User: How does this antibody Fv sit on its target, the 8-oxo-dGTP diphosphatase from Granulosicoccus?

Target: MKTIDVVAGVIFNGSGDKVLLALRKPEQHQGNRWEFPGGKLEAGEALQDGLVRELQEEIGIVVTQCQPRTIIEHSYPDKQVRLHFWDVTAFEGEPAGCEGQTLRWLALAELGALEFPEANQAIVNELLAAAIK

Starting design: VH: EVQLQESGPSLVKPSQTLSLTCSVTGDSVTRSDWSWIRKFPGNKLEYMGYINVRGGTNYHPSLKSRISITRDTSKNQYYLQLNSVTTEDTATYYCASLGRGVWGAGTTVTVSS VL: DIVLTQSPATLSVTPGDSVSLSCRASQSILQYLHWYQQKSHESPRLLIKYAKTLESGIPSRFSGSGSGTDFTLSINSVETEDFGMYFCQQDASPNYTFGGGTKLEIK

Predicted structure:
């Protein structure tokens, strides 16, 4: 079975109470779904380097501090995806949707009101639980 | 199939610079993170550092003051320089892509006067 | 640095025995733990990635388990080609570390 490694950022604002998400526009393919910024890891690429590369390409930031948070595995009929979620707690630059996506800072407590892909529900639940504490 | 081969001197005198080359075949040196790892007498492995797909480096803090990892994309090679070696740097040196699980055969370097 | 402690240092077994090798991390590394085999005069061979994912071409008698700080490599029915050194390695932080190794030897 082929396993695909994907790295995604849980990007915190300066005060740590909000995370940065991307929303595809309604008129685009798969519109109105919320996403954690990230992408596929290249062969042989270290996870932190893949995270830095993807976030620079997609949202124009340079990550300066990150650490692993959780791994979520999701099976499809022809492949298995391993989602590496990493906290981003410091970065340089101002986030912008470099690929046309709309970016939005959302309070952790508000994540429960949003629609996410099924594969991301575990990370959303984990972040919601942390916000209640 | 990606293959790695180390080359360089087998004997280096204390205080000199150890210079090693890793030749990469089967893929571009720009398409992976490439590491140097060494194995001491007694079978202890130590990660030394890597160079990433964009040419950025990460070094183990204990070596940071004397290590340099570089690459030459036209020769499809990457390099280790370790300055001011001592007898404690005697080891078998491997080049590797840890993410792919691919290692070279290793080259033994002895530091002795 | 994240310290990986492997035990036992040496494990003497007869072919056909089943064994478990331990790796313990000094702090949580989630599933960012990988297992290598190294036989005499050979380079390390990746067996298991991310604690439990068996690499292509590795026999199914090998398996990995664990997360957080405690990890196990299991070999069901050891074969003569399995004798050698086994190392764990973590990449949860940029300063990758290896365990001290377990020598699997014939009794």
């Amino acid at each position: 079975m082929k396993t695909i490694d994907v790295v995604a950022g849980v990007i915190f604002n300066g005060s740590g109470d909000k995370v940065l998400l991307a929303l595809r526009k309604p008129e685009q393919h798969q519109g109105n779904r919320w996403e954690f910024p990230g992408g596929k890891l290249e062969a042989g690429e270290a996870l932190q380097d893949g995270l830095v590369r993807e976030l620079q390409e997609e949202i124009g930031i340079v990550v300066t501090q990150c650490q692993p948070r959780t791994i979520i595995e999701h099976s499809y009929p022809d492949k298995q995806v391993r989602l590496h979620f990493w906290d981003v707690t410091a970065f340089e630059g101002e986030p912008a949707g470099c690929e046309g996506q709309t970016l939005r800072w959302l309070a952790l407590a508000e994540l429960g009101a949003l629609e996410f892909p099924e594969a991301n529900q575990a990370i959303v639940n984990e972040l919601l639980a942390a916000a209640i504490k | 199939e990606v293959q790695l081969q180390e080359s360089g001197p087998s004997l280096v005198k204390p205080s000199q610079t150890l210079s090693l080359t890793c030749s990469v075949t089967g893929d571009s040196v720009t398409r992976s993170d490439w590491s140097w790892i060494r194995k001491f007498p007694g079978n202890k492995l130590e990660y030394m550092g890597y160079i990433n797909v964009r040419g950025g480096t990460n070094y183990h803090p204990s070596l940071k003051s004397r290590i340099s990892i570089t690459r030459d994309t036209s020769k499809n090679q990457y390099y280790l320089q370790l300055n001011s070696v001592t007898t404690e740097d005697t080891a078998t040196y491997y080049c590797a892509s840890l993410g792919r699980g691919v290692w070279g055969a290793g080259t033994t370097v002895t530091v002795s006067s | 640095d994240i310290v990986l402690t492997q035990s036992p240092a040496t494990l003497s077994v007869t072919p056909g025995d089943s064994v478990s090798l331990s790796c313990r991390a000094s702090q949580s590394i989630l599933q960012y733990l990988h297992w290598y085999q190294q036989k005499s005069h050979e380079s390390p061979r990746l067996l298991i990635k991310y604690a439990k994912t068996l690499e292509s071409g590795i026999p199914s008698r090998f398996s990995g388990s664990g997360s957080g700080t405690d990890f196990t490599l299991s070999i069901n029915s050891v074969e003569t080609e399995d004798f050698g050194m086994y190392f764990c390695q973590q990449d949860a932080s940029p300063n990758y570390t290896f365990g001290g190794g377990t020598k699997l030897e014939i009794k």

Expert: Numbering runs sequentially along each chain. The heavy chain meets the target's A43–D49 stretch, where a loop enters a helix. The light chain covers neighbouring strands, with light Y32 against target H84 and W86, and light K52 paired with target E73. Nothing here has been made or assayed; all structures and binding effects are predictions.

User: What does light Y96→F do?

Expert: This CDR-L3 tyrosine only grazes target A46 and Q48. The swap is predicted to be tolerated, with no real gain, so the starting design stays. Phenylalanine still brushes A46, and the hydroxyl seems dispensable.

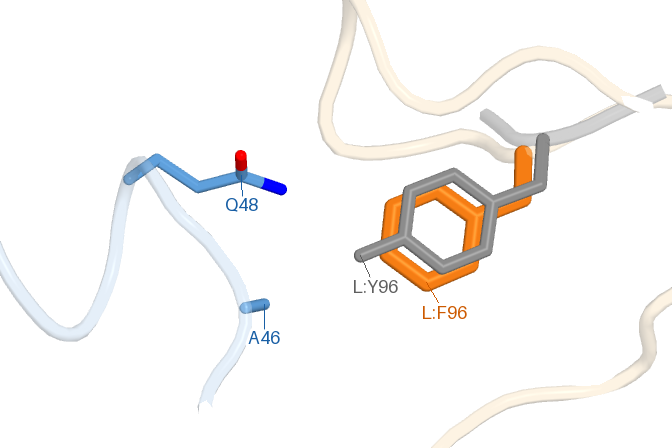
Light Y96→F near target A46 and Q48, with the old side chain gray, the new one orange and the target's residues blue. Only one of the repeated predictions is pictured each time, with dashes for its possible hydrogen bonds; the text counts only contacts that most of the models share.

User: And light Y32→W + light K52→R?

Expert: Light Y32 packs against target L47, P68, I71 and H84 and hydrogen-bonds to H84 and W86; light K52 makes the salt bridge to E73. The mutant scores far below the start, with no reliable pose. Arginine keeps the charge, so the bulkier tryptophan is the likelier cause, though neither swap is isolated.

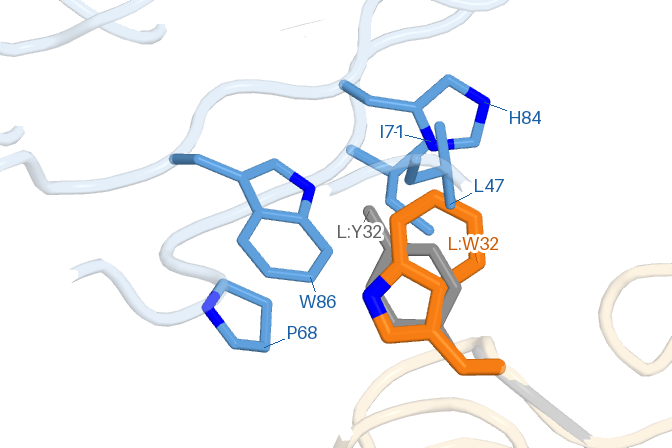
Light Y32→W, overlaid on the earlier pose, among target L47, P68, I71, H84 and W86.

User: What about heavy S32→Y + light A92→S + light Y96→T?

Expert: Heavy S32 hydrogen-bonds to the target's G44 backbone. Light A92 skims target P68 and W86, and light Y96 skims A46 and Q48. Together the swaps are predicted to be very damaging, and the pose becomes uncertain. Tyrosine may crowd the target loop, but any of them could be responsible.

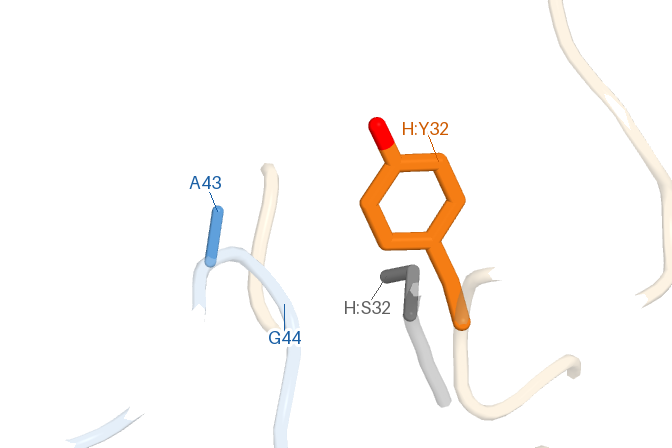
Heavy S32→Y beside target A43 and G44.

User: Heavy S32→V by itself?

Expert: The serine holds that bond to target G44, and replacing it is predicted to be damaging. Valine merely rests against G44, while heavy R100 loses contact with target A43. The exposed backbone probably prefers a small polar partner.

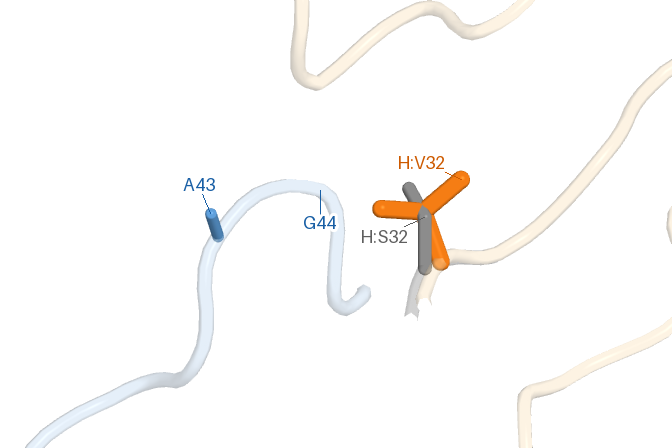
Heavy S32→V beside target A43 and G44.

User: How about light T53→D + light A92→I?

Expert: Light T53 hydrogen-bonds to target R82, and light A92 sits at the edge of P68 and W86. This mutant falls far below the start and has no dependable pose. Aspartate could complement R82, so I suspect isoleucine is too large for its space.

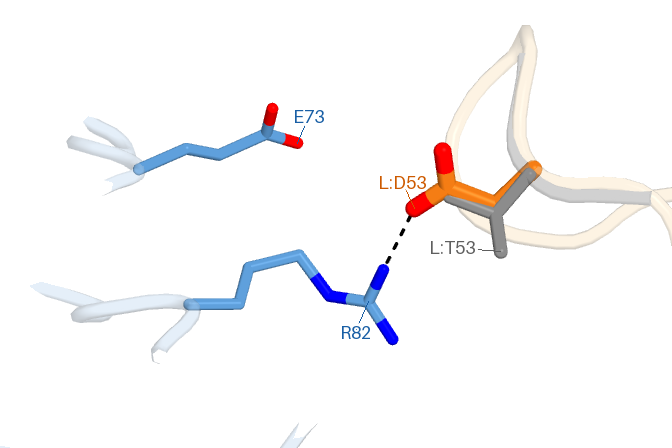
Light T53→D near target E73 and R82.

User: And light Y50→F + light T53→D?

Expert: Light Y50 lies against target R82 and H84, near the threonine's bond to R82. The pair is predicted to be advantageous and becomes the best design so far. Phenylalanine keeps the packing, and aspartate forms a salt bridge with R82, apparently outweighing its closeness to the acidic target E73. This also points toward light A92→I as the previous mutant's problem.

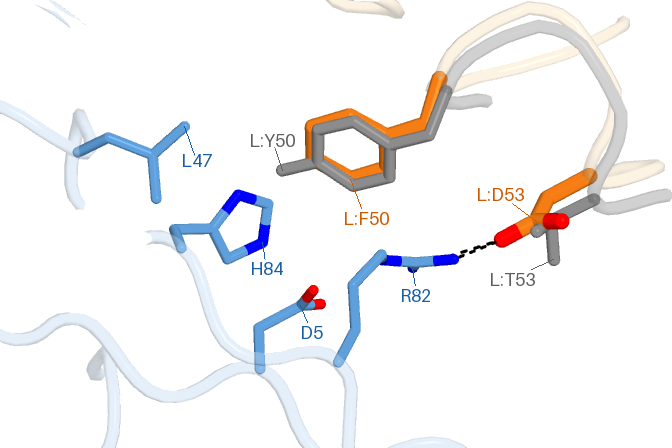
Light Y50→F + light T53→D with target D5, L47, R82 and H84.

User: What happens with light P94→R?

Expert: This CDR-L3 proline hardly reaches target Q48. The mutant scores above the best design so far and takes its place. Arginine packs along Q48 and forms a salt bridge with target D49, so length and positive charge both seem useful. Heavy R54 also gains a hydrogen bond to target Q56.

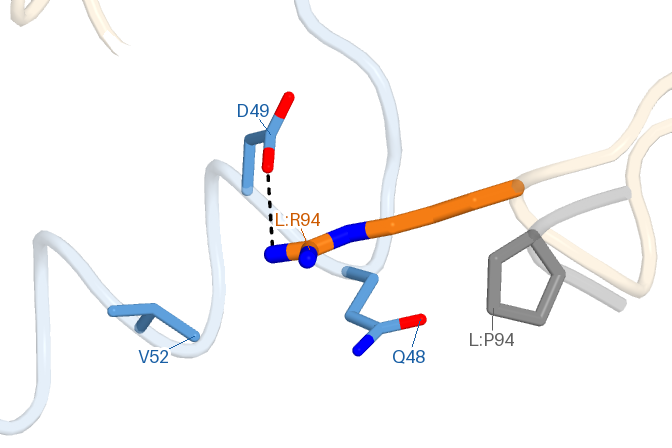
Light P94→R beside target Q48, D49 and V52.

User: Heavy S97→N + heavy G99→L?

Expert: Both CDR-H3 residues have only glancing contact with target G44. The combination is predicted to be damaging. Leucine adds packing against target G44, E45 and A46, while asparagine stays marginal, so the contacts do not explain the drop. Perhaps the loop needs glycine's flexibility.

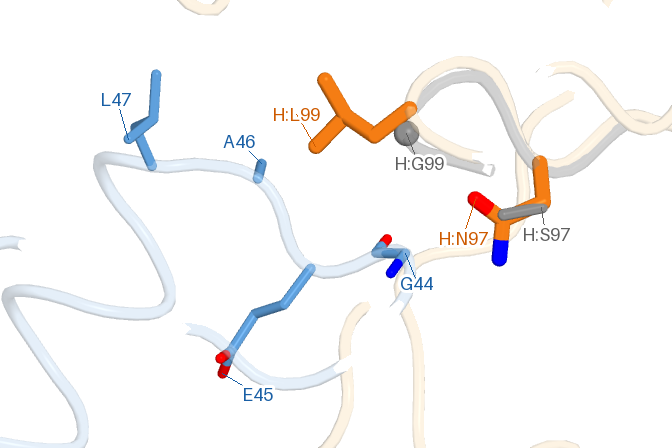
Heavy S97→N + heavy G99→L along target G44, E45, A46 and L47.

User: What about heavy S97→R + light R94→Y?

Expert: Heavy S97 grazes target G44; light R94 engages Q48 and D49. The result scores below the best design so far. The new arginine packs against G44 and tyrosine keeps Q48, but the D49 salt bridge disappears, as does heavy S32's bond to G44. Either loss could contribute.

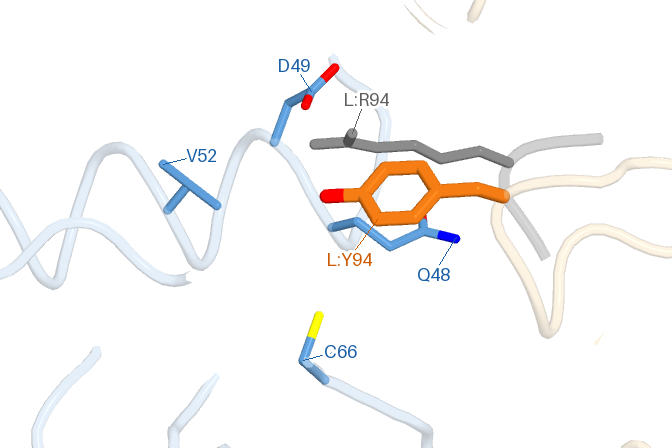
Light R94→Y near target Q48, D49, V52 and C66.

User: And heavy D33→S?

Expert: The aspartate bonds to the backbone of target G44 and A46 and packs against E45 and A46, but sits near the like-charged D49. The swap is predicted to be neutral and is not kept. Serine makes only faint contact, heavy S32 shifts its bond to target A43, and heavy N52 bonds to D49. Relieved repulsion may offset the lost contacts.

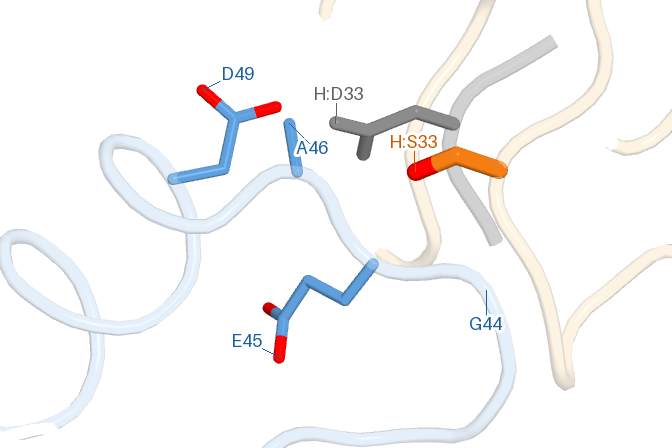
Heavy D33→S beside target G44, E45, A46 and D49.

User: How does heavy R100→L + light F50→Y fare?

Expert: Heavy R100 rests on target A43 and G44, and light F50 on R82 and H84. The mutant scores level with the best design so far, which stays. Both replacements keep those contacts, suggesting that packing matters more here than the charge or hydroxyl. That hints that light D53 supplied the earlier gain.

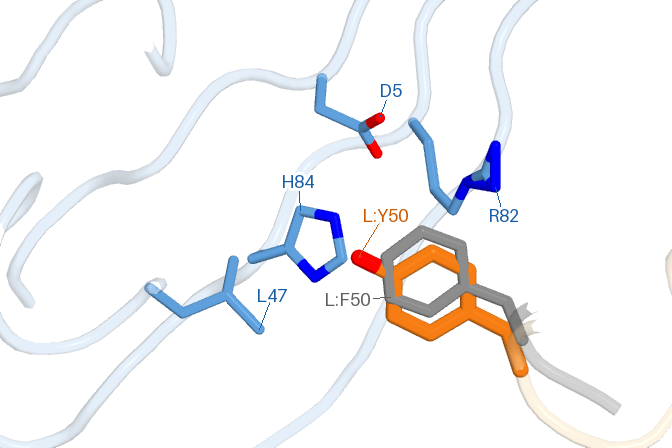
Light F50→Y with target D5, L47, R82 and H84.

User: Light Y32→I + light F50→D?

Expert: These rings cover the target's strands, light Y32 around H84 and W86 and light F50 over R82 and H84. Replacing both is predicted to be severely damaging, leaving no trustworthy pose. The smaller side chains probably cannot fill that surface, though their shares of the loss are unknown.

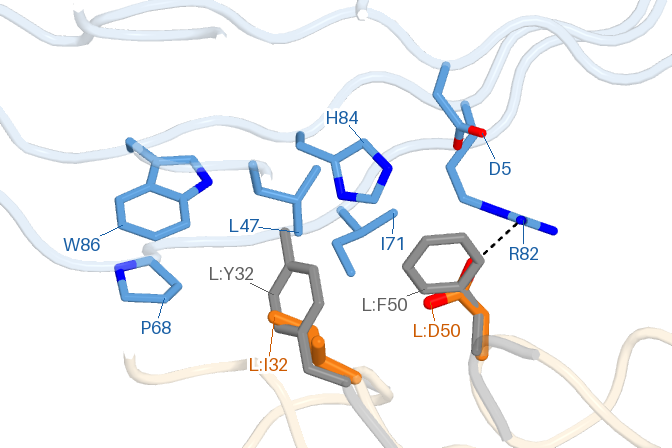
Light Y32→I + light F50→D among target D5, L47, P68, I71, R82, H84 and W86.

User: What about heavy D33→S + light L30→A + light Q31→G?

Expert: Heavy D33 grips the target's G44–A46 backbone near D49. Light L30 now packs against target P68 and T70, and light Q31 brushes I71 and E73. This mutant scores far above the best design so far and replaces it. All three new residues make minimal contact, while heavy S32 moves its bond to target A43, heavy Y50 packs against A46 and heavy R54 gains a salt bridge to E42. Since heavy D33→S alone was neutral, trimming CDR-L1 probably matters, by itself or in combination, perhaps letting the Fv settle better.

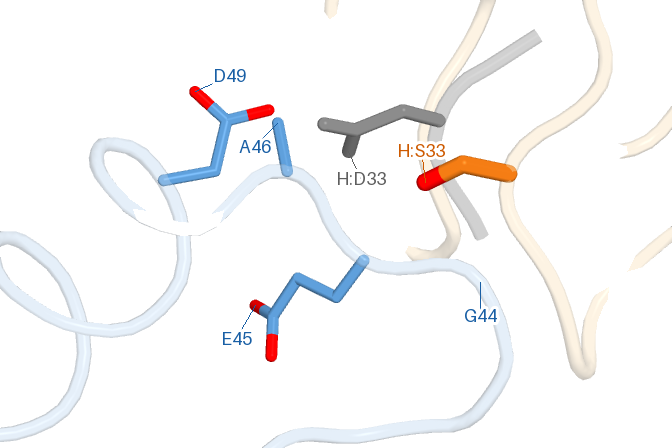
Heavy D33→S next to target G44, E45, A46 and D49.

User: And heavy S33→T + light Y32→R + light D53→E?

Expert: Heavy S33 skims target A43–A46, light Y32 bonds to H84 and W86, and light D53 pairs with R82. The predicted damage is large. Threonine bonds to the target's G44 backbone and glutamate keeps the salt bridge, but arginine loses both tyrosine hydrogen bonds and the packing on P68 and H84. That makes light Y32→R the leading suspect.

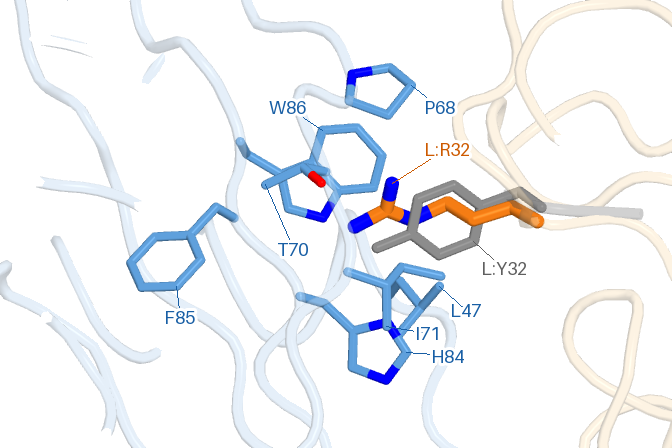
Light Y32→R among target L47, P68, I71, H84 and W86.

User: Heavy R31→N + light A30→S?

Expert: Heavy R31 just reaches target A43, and light A30 just reaches P68 and R69. The swaps are predicted to be tolerated, without benefit, and are not carried forward. Asparagine remains peripheral; serine packs against P68 and bonds to the R69 backbone. Either small residue seems to fit light position 30.

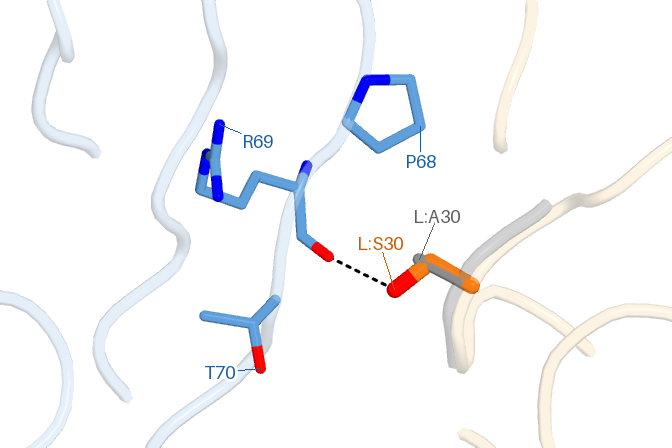
Light A30→S beside target P68, R69 and T70.

User: What does heavy V53→K do?

Expert: This CDR-H2 valine packs against target E42. The mutant scores about even with the best design so far, so valine stays. Lysine adds a salt bridge to E42, but heavy R54 loses its own to target E57, and the two changes may cancel.

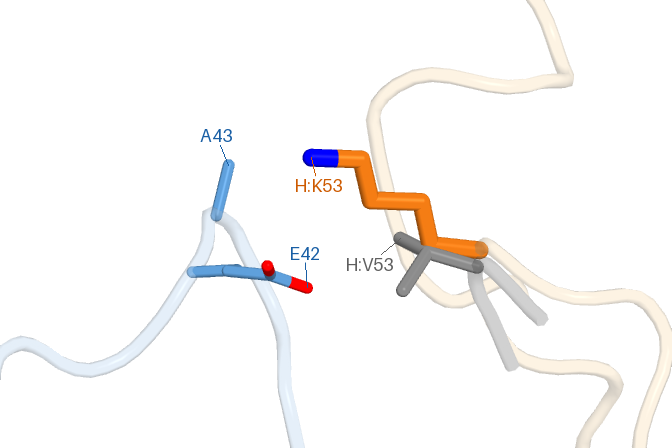
Heavy V53→K near target E42 and A43.

User: Which design comes out best overall?

Expert: The one carrying heavy D33→S + light L30→A + light Q31→G + light Y50→F + light T53→D + light P94→R. It scores far above the start, with a confidently predicted interface.

Final design: VH: EVQLQESGPSLVKPSQTLSLTCSVTGDSVTRSSWSWIRKFPGNKLEYMGYINVRGGTNYHPSLKSRISITRDTSKNQYYLQLNSVTTEDTATYYCASLGRGVWGAGTTVTVSS VL: DIVLTQSPATLSVTPGDSVSLSCRASQSIAGYLHWYQQKSHESPRLLIKFAKDLESGIPSRFSGSGSGTDFTLSINSVETEDFGMYFCQQDASRNYTFGGGTKLEIK

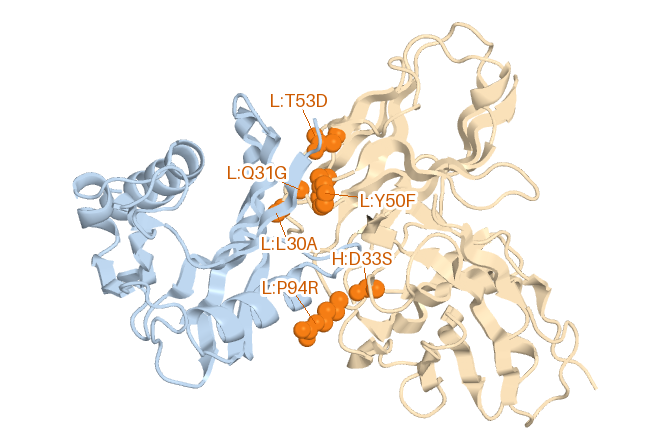
The final complex, with the target pale blue, the binder pale orange and side chains that differ from the start as orange spheres.

User: So what does this target want from a binder?

Expert: The predictions favor aromatic rings on its strands: tyrosine at light 32 for target H84 and W86, and phenylalanine or tyrosine at light 50. Around them they favor complementary charges, with light D53 facing target R82, light K52 facing E73, light R94 facing D49, and heavy R54 facing E42 and E57. Small residues suit light 30 and 31 together with serine at heavy 33, and serine at heavy 32 suits the target loop's backbone.

They disfavor valine at heavy 32 and, on evidence from combined swaps, replacing light Y32 or enlarging light A92, heavy S97 or heavy G99. An added contact does not reliably improve predicted binding, especially when it costs an existing one.